Interviewer: The target is bacterial cytidine deaminase: MAGIDRLNDDELIKEALRVLGNAYAPYSRFPVGAVVETEVGVFEGVNVENASYGLTICAERIAIGAAVTAGAREVRTVAVASTSSPPASPCGACRQVIAEFGGGARVLLVNQRGERVETSIEALLPDSFSFDPPPAREGGRS

The starting antibody Fv is: VH: QVQLVQSGAEVKKPGASVKVSCKASGYNFTSGQIHWVRQAPGQGLEWMGYILTSAGLIKYNEKFRGKATMTSDTSASTAYMELSSLRSDDTAVYYCARETVESTGMDYWGQGTTVTVSS VL: DIVMTQSPSTLSASVGDRVTITCKASQDVFDWLAWYQQKPGKAPKLLISDADSLASGVPSRFSGSGSGTEFTLTISSLQPDDFATYFCQQGFGTPLTFGQGTKLEIK

Co-folded model of the target and the binder:
Amino acid sequence: MAGIDRLNDDELIKEALRVLGNAYAPYSRFPVGAVVETEVGVFEGVNVENASYGLTICAERIAIGAAVTAGAREVRTVAVASTSSPPASPCGACRQVIAEFGGGARVLLVNQRGERVETSIEALLPDSFSFDPPPAREGGRS
Amino acid sequence: QVQLVQSGAEVKKPGASVKVSCKASGYNFTSGQIHWVRQAPGQGLEWMGYILTSAGLIKYNEKFRGKATMTSDTSASTAYMELSSLRSDDTAVYYCARETVESTGMDYWGQGTTVTVSS
Amino acid sequence: DIVMTQSPSTLSASVGDRVTITCKASQDVFDWLAWYQQKPGKAPKLLISDADSLASGVPSRFSGSGSGTEFTLTISSLQPDDFATYFCQQGFGTPLTFGQGTKLEIK
């Protein structure tokens, strides 16, 4: 190990499925758990809903927020657990957030029935938004 | 032949600490989880937490955070649980148990370690 | 915490009887439920994983059923070796929690 905590895919999946039970999803009744593996460690999240749905925070964003708070800059694997069949994919906002930190990230989608889909953020968001800082204008003033 | 062998019974005074060991054999120790479960005399089972032995990631039941410290030594295929500041109500049998990634349920258990705290 | 409630707390039965033990969860745990058997002075032994899957080496007279919030362990024809205490356990949310136990006694 390169000196960081690592879990294999089956361990990431188990943790995502287990943390899902702590989700706060009273409005949708659709709990989601997420685990992200980064260069600095493994981090978890669950969806936290709000009566104003614009304030709802998805599991993947909470997990990435925890990872970045701990200093992570590279998301390598994301495991997303849900109760749906087939397993649910990240929403568009969550795909964009994952892509910001890991354009090559592997995405594992699972449910409590043991169904499993392996994909990648590249496959989920092939035309992802990217923002490159504007080049310094000629003389640095555009 | 998966086997979990725990350290022997302990008698302690209040305020002391104890470290219980759980030596695994017959499987890859860095696979899955080691759980700790307690059973007070005549009582049911209470989950204390687990350690993911591959990475040392630990999840505690918040009731036991600060009381219990879980660690592992992969070179010795051994998990540990230390209980600090012992009180008489810490008297119990303490079990370690394995859970695999494939299913819900602890499929192999240690024989249990009786910790008795009395003045 | 998810509370697991077993019924009955004590059950008296004879060899050959069909017995049923129930377990009720305070919230939906889907099929993330295990059943254990424990004899005096011994560690628990896994009987059923994932609500209805028989663990390796467990006799086929044991079966589990249910999902969501209500679960049942059935022993189709009670044998002398089956007199023990039985626990259910949910694995859906942390902390993991056990039912209070059902003691199965010889009548």
């Amino acid at each position: 190990m390169a000196g960081i905590d690592r879990l294999n895919d089956d361990e990431l999946i188990k943790e995502a499925l287990r943390v899902l039970g702590n989700a706060y999803a009273p409005y949708s009744r659709f709990p989601v758990g997420a685990v992200v593996e980064t260069e600095v460690g493994v981090f978890e999240g669950v969806n936290v809903e709000n009566a104003s749905y614009g304030l709802t925070i998805c599991a993947e964003r909470i997990a990435i927020g925890a990872a970045v708070t701990a200093g992570a800059r590279e998301v390598r694997t994301v495991a997303v657990a849900s109760t749906s069949s087939p397993p649910a994919s990240p929403c568009g906002a969550c795909r964009q957030v994952i892509a910001e930190f890991g354009g090559g990230a592997r995405v594992l989608l699972v449910n409590q029935r043991g169904e499993r889909v392996e994909t990648s953020i590249e496959a989920l968001l092939p035309d992802s938004f990217s923002f490159d800082p504007p080049p310094a204008r000629e003389g640095g003033r555009s | 032949q998966v086997q979990l062998v725990q350290s022997g019974a302990e008698v302690k005074k209040p305020g002391a600490s104890v470290k219980v060991s759980c030596k695994a054999s017959g499987y890859n120790f860095t696979s899955g989880q080691i759980h700790w479960v307690r059973q007070a005399p005549g009582q049911g089972l209470e989950w204390m937490g687990y350690i993911l032995t591959s990475a040392g990631l630990i999840k505690y039941n918040e009731k036991f955070r600060g009381k219990a410290t879980m660690t592992s030594d992969t070179s010795a295929s051994t998990a540990y649980m230390e209980l600090s500041s012992l009180r008489s109500d810490d008297t119990a049998v303490y079990y370690c148990a394995r859970e695999t990634v494939e299913s819900t349920g602890m499929d192999y258990w240690g024989q249990g370690t009786t910790v008795t705290v009395s003045s | 915490d998810i509370v697991m409630t077993q019924s009955p707390s004590t059950l008296s039965a004879s060899v050959g009887d069909r017995v049923t033990i129930t377990c009720k969860a305070s919230q939906d745990v889907f099929d993330w439920l295990a059943w254990y058997q424990q004899k005096p002075g011994k560690a628990p032994k896994l009987l059923i994983s994932d609500a209805d899957s028989l663990a390796s080496g467990v006799p086929s007279r044991f079966s589990g059923s249910g999902s969501g919030t209500e679960f049942t362990l059935t022993i189709s024809s009670l044998q002398p070796d089956d007199f023990a205490t039985y626990f259910c356990q949910q694995g859906f949310g942390t902390p993991l929690t056990f039912g209070q136990g059902t003691k199965l006694e010889i009548k």

Designer: All structures and outcomes here are computed predictions, not measurements.

Interviewer: Numbering each chain sequentially, is heavy-chain T30N/A55T a favourable change?

Designer: It is predicted to be neutral, so the start remains the working design. Position 30 in CDR-H1 only grazes target E11 either way. In CDR-H2, position 55 trades packing against target D5 for V42.

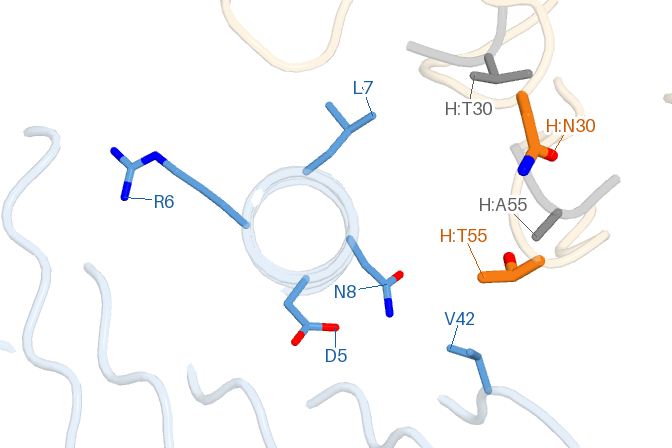
Heavy-chain T30N/A55T near target D5, L7 and V42, with old side chains gray, new ones orange and target residues blue. Here and below, any dashes link polar atoms that lie close in one sampled model; the text follows the consensus of the predictions, so the two can differ.

Interviewer: Suppose heavy-chain S103I/T104N is introduced. What happens?

Designer: Predicted binding improves greatly, and this becomes the working design. In CDR-H3, position 103 keeps its backbone hydrogen bond to target K14, while N104 adds a hydrogen bond where threonine had no lasting contact. Heavy-chain E99 also settles against that lysine. Fuller engagement of K14 may explain the gain, though neither mutation is tested alone.

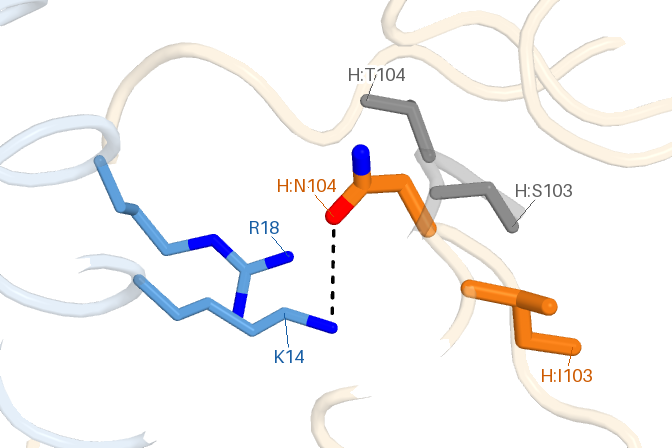
Heavy-chain S103I/T104N with target K14 and R18.

Interviewer: Is the heavy-chain Y50N/E99Y mutant a stronger binder?

Designer: No, it is predicted to be far weaker. Y50 hydrogen-bonds to target E15 and lies against E15 and R18, while E99 forms salt bridges with target K14 and R18. The mutant cannot be placed reliably, plausibly because both the aromatic packing and the charge pairing are removed.

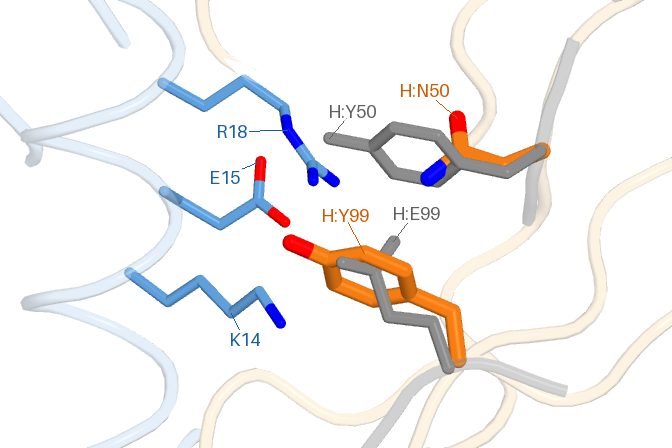
Heavy-chain Y50N/E99Y laid onto the working design's pose, with target K14, E15 and R18.

Interviewer: How does heavy-chain T53I/A55I compare with the working design?

Designer: It probably outperforms it, and both mutations carry forward. Position 53 makes no stable contact before or after, while the larger side chain at 55 moves from target L7 to V42. That hydrophobic pairing may help, but nearby contacts are lost too, so the explanation is incomplete.

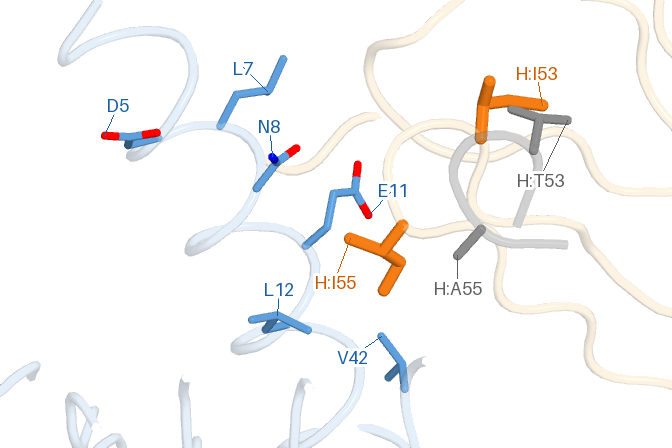
Heavy-chain T53I/A55I with target L7, E11 and V42.

Interviewer: Is heavy-chain V101K with light-chain G91E favourable?

Designer: No, the prediction is unfavourable. K101 gains a salt bridge to target D10 but loses valine's packing against E11. In CDR-L3, E91 replaces glycine's backbone hydrogen bond to target R18 with a salt bridge. The new pairs may not repay the cost of stripping water from their charges.

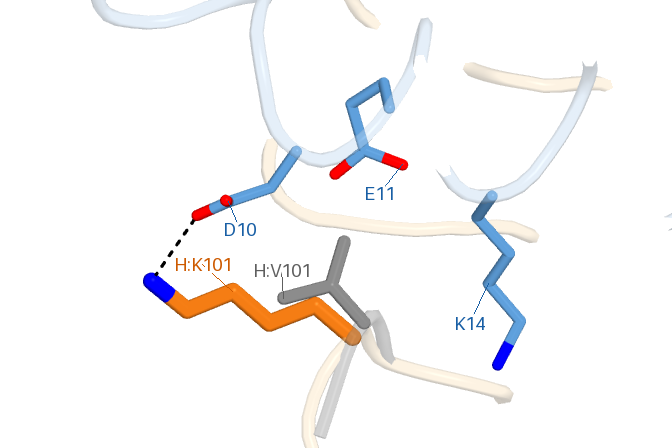
Heavy-chain V101K with target D10, E11 and K14.

Interviewer: What would heavy-chain V101Y/N104W do to binding?

Designer: Little change is expected, so the working design stays. Y101 adds target L7 to valine's contacts with D10 and E11. W104 exchanges the hydrogen bond to target K14 for packing across K14, L17 and R18. The extra surface may merely offset the lost bond.

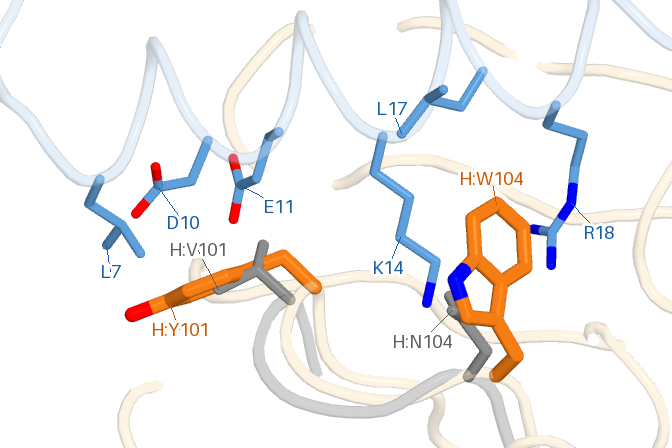
Heavy-chain V101Y/N104W with target L7, D10, E11, K14, L17 and R18.

Interviewer: Does heavy-chain G32Y with light-chain F30I bind more strongly?

Designer: No, modelled binding is weaker. Glycine's backbone hydrogen bond to target E11 disappears, and tyrosine offers no lasting replacement. In CDR-L1, I30 still meets target Q112 but loses phenylalanine's contact with T83. Either loss could matter.

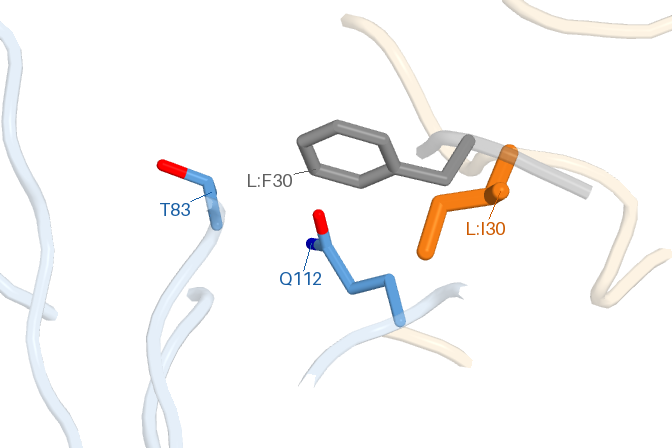
Light-chain F30I with target T83 and Q112.

Interviewer: Evaluate heavy-chain E99Y/N104Y against the working design.

Designer: It probably underperforms by a wide margin, with no dependable binding arrangement. E99 pairs with target K14 and R18, and N104 hydrogen-bonds to K14. Bulky, uncharged rings at both positions seem poorly suited to this positive patch.

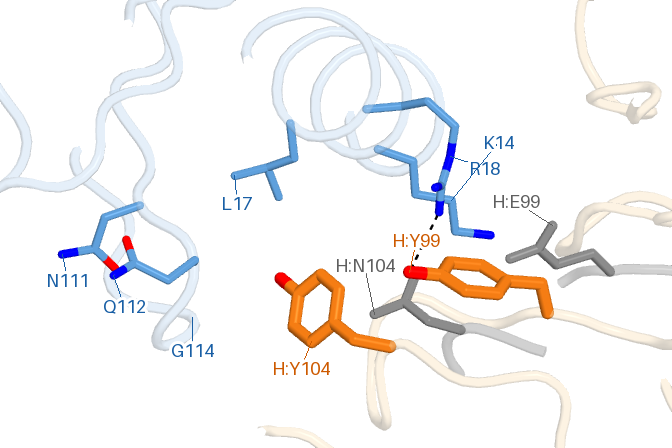
Heavy-chain E99Y/N104Y with target K14, L17, R18 and Q112.

Interviewer: Would you call heavy-chain L57N/E99W favourable?

Designer: No, it is predicted to be highly unfavourable. L57 rests against target E15, and tryptophan cannot reproduce E99's salt bridges to target K14 and R18. The lost charge is a likely cause, but the mutant's placement is uncertain and L57N may contribute.

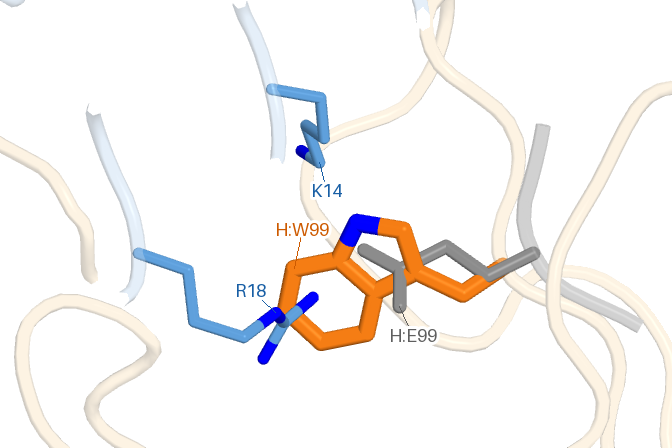
Heavy-chain E99W with target K14 and R18.

Interviewer: Suppose the mutations are heavy-chain L57S/V101D. What follows?

Designer: Binding is expected to weaken sharply, and no trustworthy complex emerges. Serine shortens the side chain lying against target E15, while aspartate puts a negative charge where valine meets target D10 and E11. Repulsion and lost packing are both plausible.

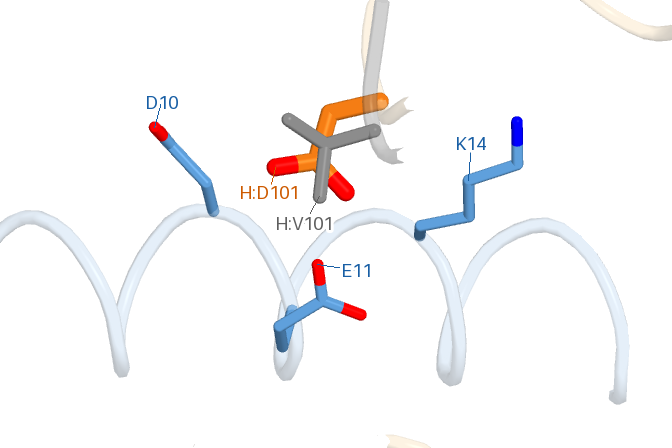
Heavy-chain V101D with target D10, E11 and K14.

Interviewer: Is heavy-chain G32Y/E99W a stronger binder?

Designer: No, its computed binding is much weaker. It replaces both the glycine whose backbone bonds to target E11 and the glutamate paired with target K14 and R18. The new contacts cannot be assigned, but the result fits the other mutants lacking E99.

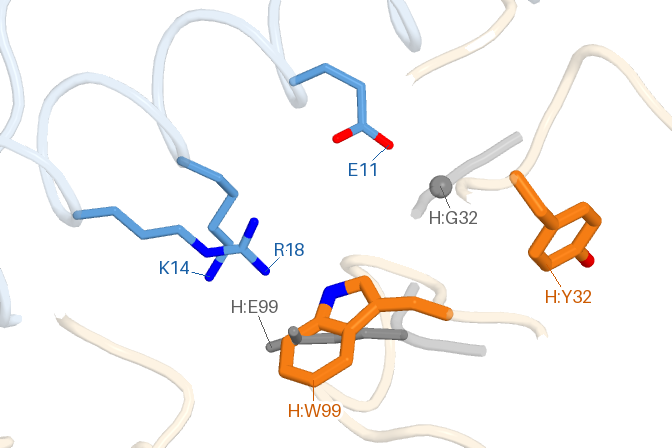
Heavy-chain G32Y/E99W with target E11, K14 and R18.

Interviewer: How does heavy-chain V101Q with light-chain T94E compare?

Designer: It probably falls far below the working design. V101 sits against target D10 and E11, while T94 touches target R18 and hydrogen-bonds to N22. Longer polar side chains may fit these sites badly, though without a reliable structure the cause stays open.

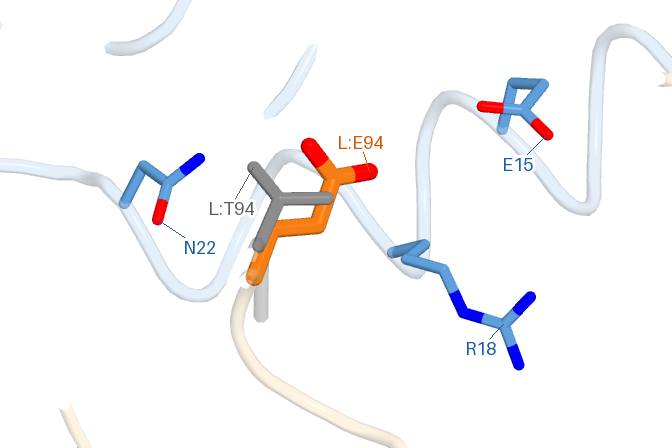
Light-chain T94E with target E15, R18 and N22.

Interviewer: Is heavy-chain N28G/Y50F a favourable change?

Designer: It is modelled as neutral and is not carried forward. Position 28 has no persistent target contact either way. F50 loses tyrosine's hydrogen bond to target E15 but stays against R18, suggesting that the ring matters more than its hydroxyl.

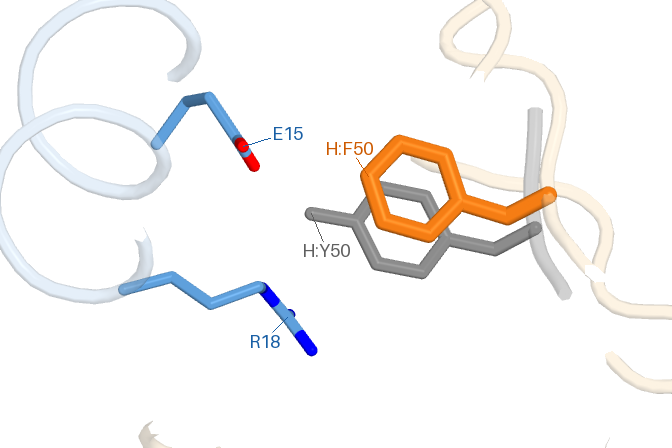
Heavy-chain Y50F with target E15 and R18.

Interviewer: What happens if heavy-chain I55S and light-chain F92Q are introduced?

Designer: Predicted binding improves, making this the working design. Q92 trades phenylalanine's packing against target L20 and G21 for hydrogen bonds to target Q112 and the L17 backbone. S55 keeps target V42 and adds L7, while heavy-chain Q33 and Y50 gain hydrogen bonds to target E15 and R18, respectively. The richer polar network may be responsible, but the mutations share the credit.

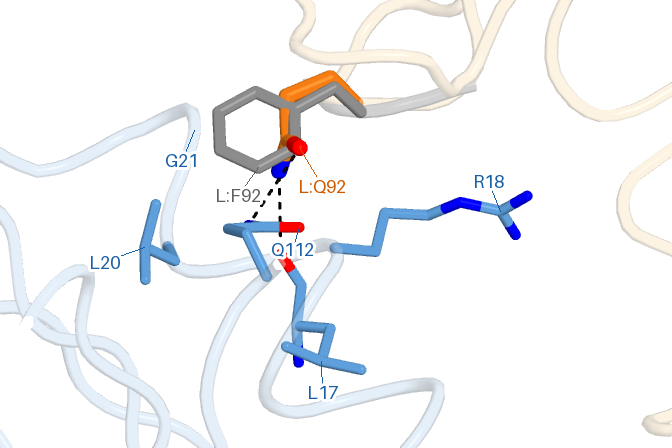
Light-chain F92Q with target L17, L20, G21 and Q112.

Interviewer: Is heavy-chain H35E with light-chain T94L stronger?

Designer: No, it is predicted to be weaker. Position 35 only brushes target R18, even as glutamate. L94 gains packing against R18 and keeps the backbone hydrogen bond to target N22, but lacks threonine's hydroxyl for the side-chain bond. Heavy-chain G32 and Q33 also lose their hydrogen bonds to the target, so polar losses may outweigh the packing.

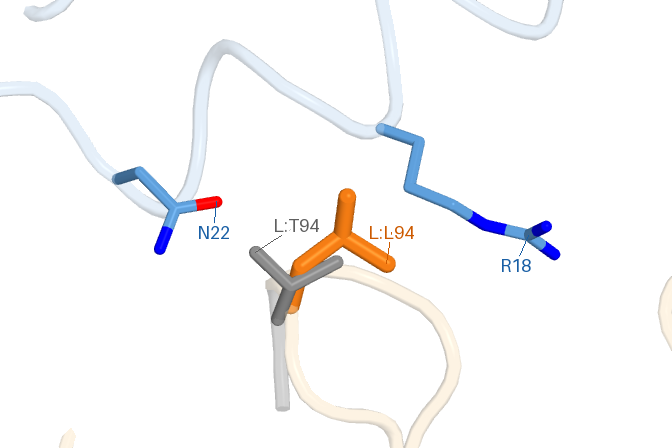
Light-chain T94L with target R18 and N22.

Interviewer: Which design comes out best overall?

Designer: The one carrying heavy-chain T53I/A55S/S103I/T104N and light-chain F92Q. It is predicted to bind far better than the start, with a confidently modelled interface.

Its sequence is: VH: QVQLVQSGAEVKKPGASVKVSCKASGYNFTSGQIHWVRQAPGQGLEWMGYILISSGLIKYNEKFRGKATMTSDTSASTAYMELSSLRSDDTAVYYCARETVEINGMDYWGQGTTVTVSS VL: DIVMTQSPSTLSASVGDRVTITCKASQDVFDWLAWYQQKPGKAPKLLISDADSLASGVPSRFSGSGSGTEFTLTISSLQPDDFATYFCQQGQGTPLTFGQGTKLEIK

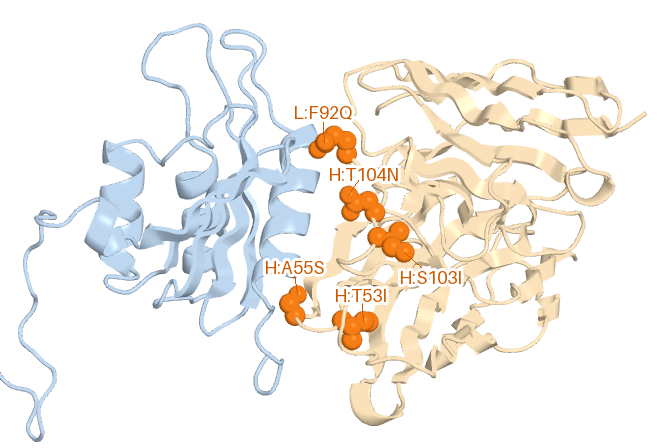
The whole final complex, with the target pale blue, the binder pale orange and side chains that differ from the start as orange spheres.

Interviewer: What does this target want from a binder?

Designer: The predictions favour surrounding the target helix that bears E11, K14, E15 and R18. On the heavy chain, that means acidic E99 for the positive pair, basic K59 for target E15 and E44, a ring at 50, and hydrogen bonds from G32, Q33 and N104, the last alongside I103. Position 101 suits uncharged packing, while 55 tolerates several small or branched side chains. On the light chain, they favour G91's backbone against target R18, glutamine at 92 for target L17 and Q112, and threonine at 94 for target N22.

They argue against aromatics at heavy-chain 99 or 32, small polar residues at heavy-chain 57, lysine, aspartate or glutamine at heavy-chain 101, and replacing light-chain T94, although each warning rests on paired mutations. Extra bulk or new salt bridges bring no predicted gain in the mutants where they displace an existing hydrogen bond.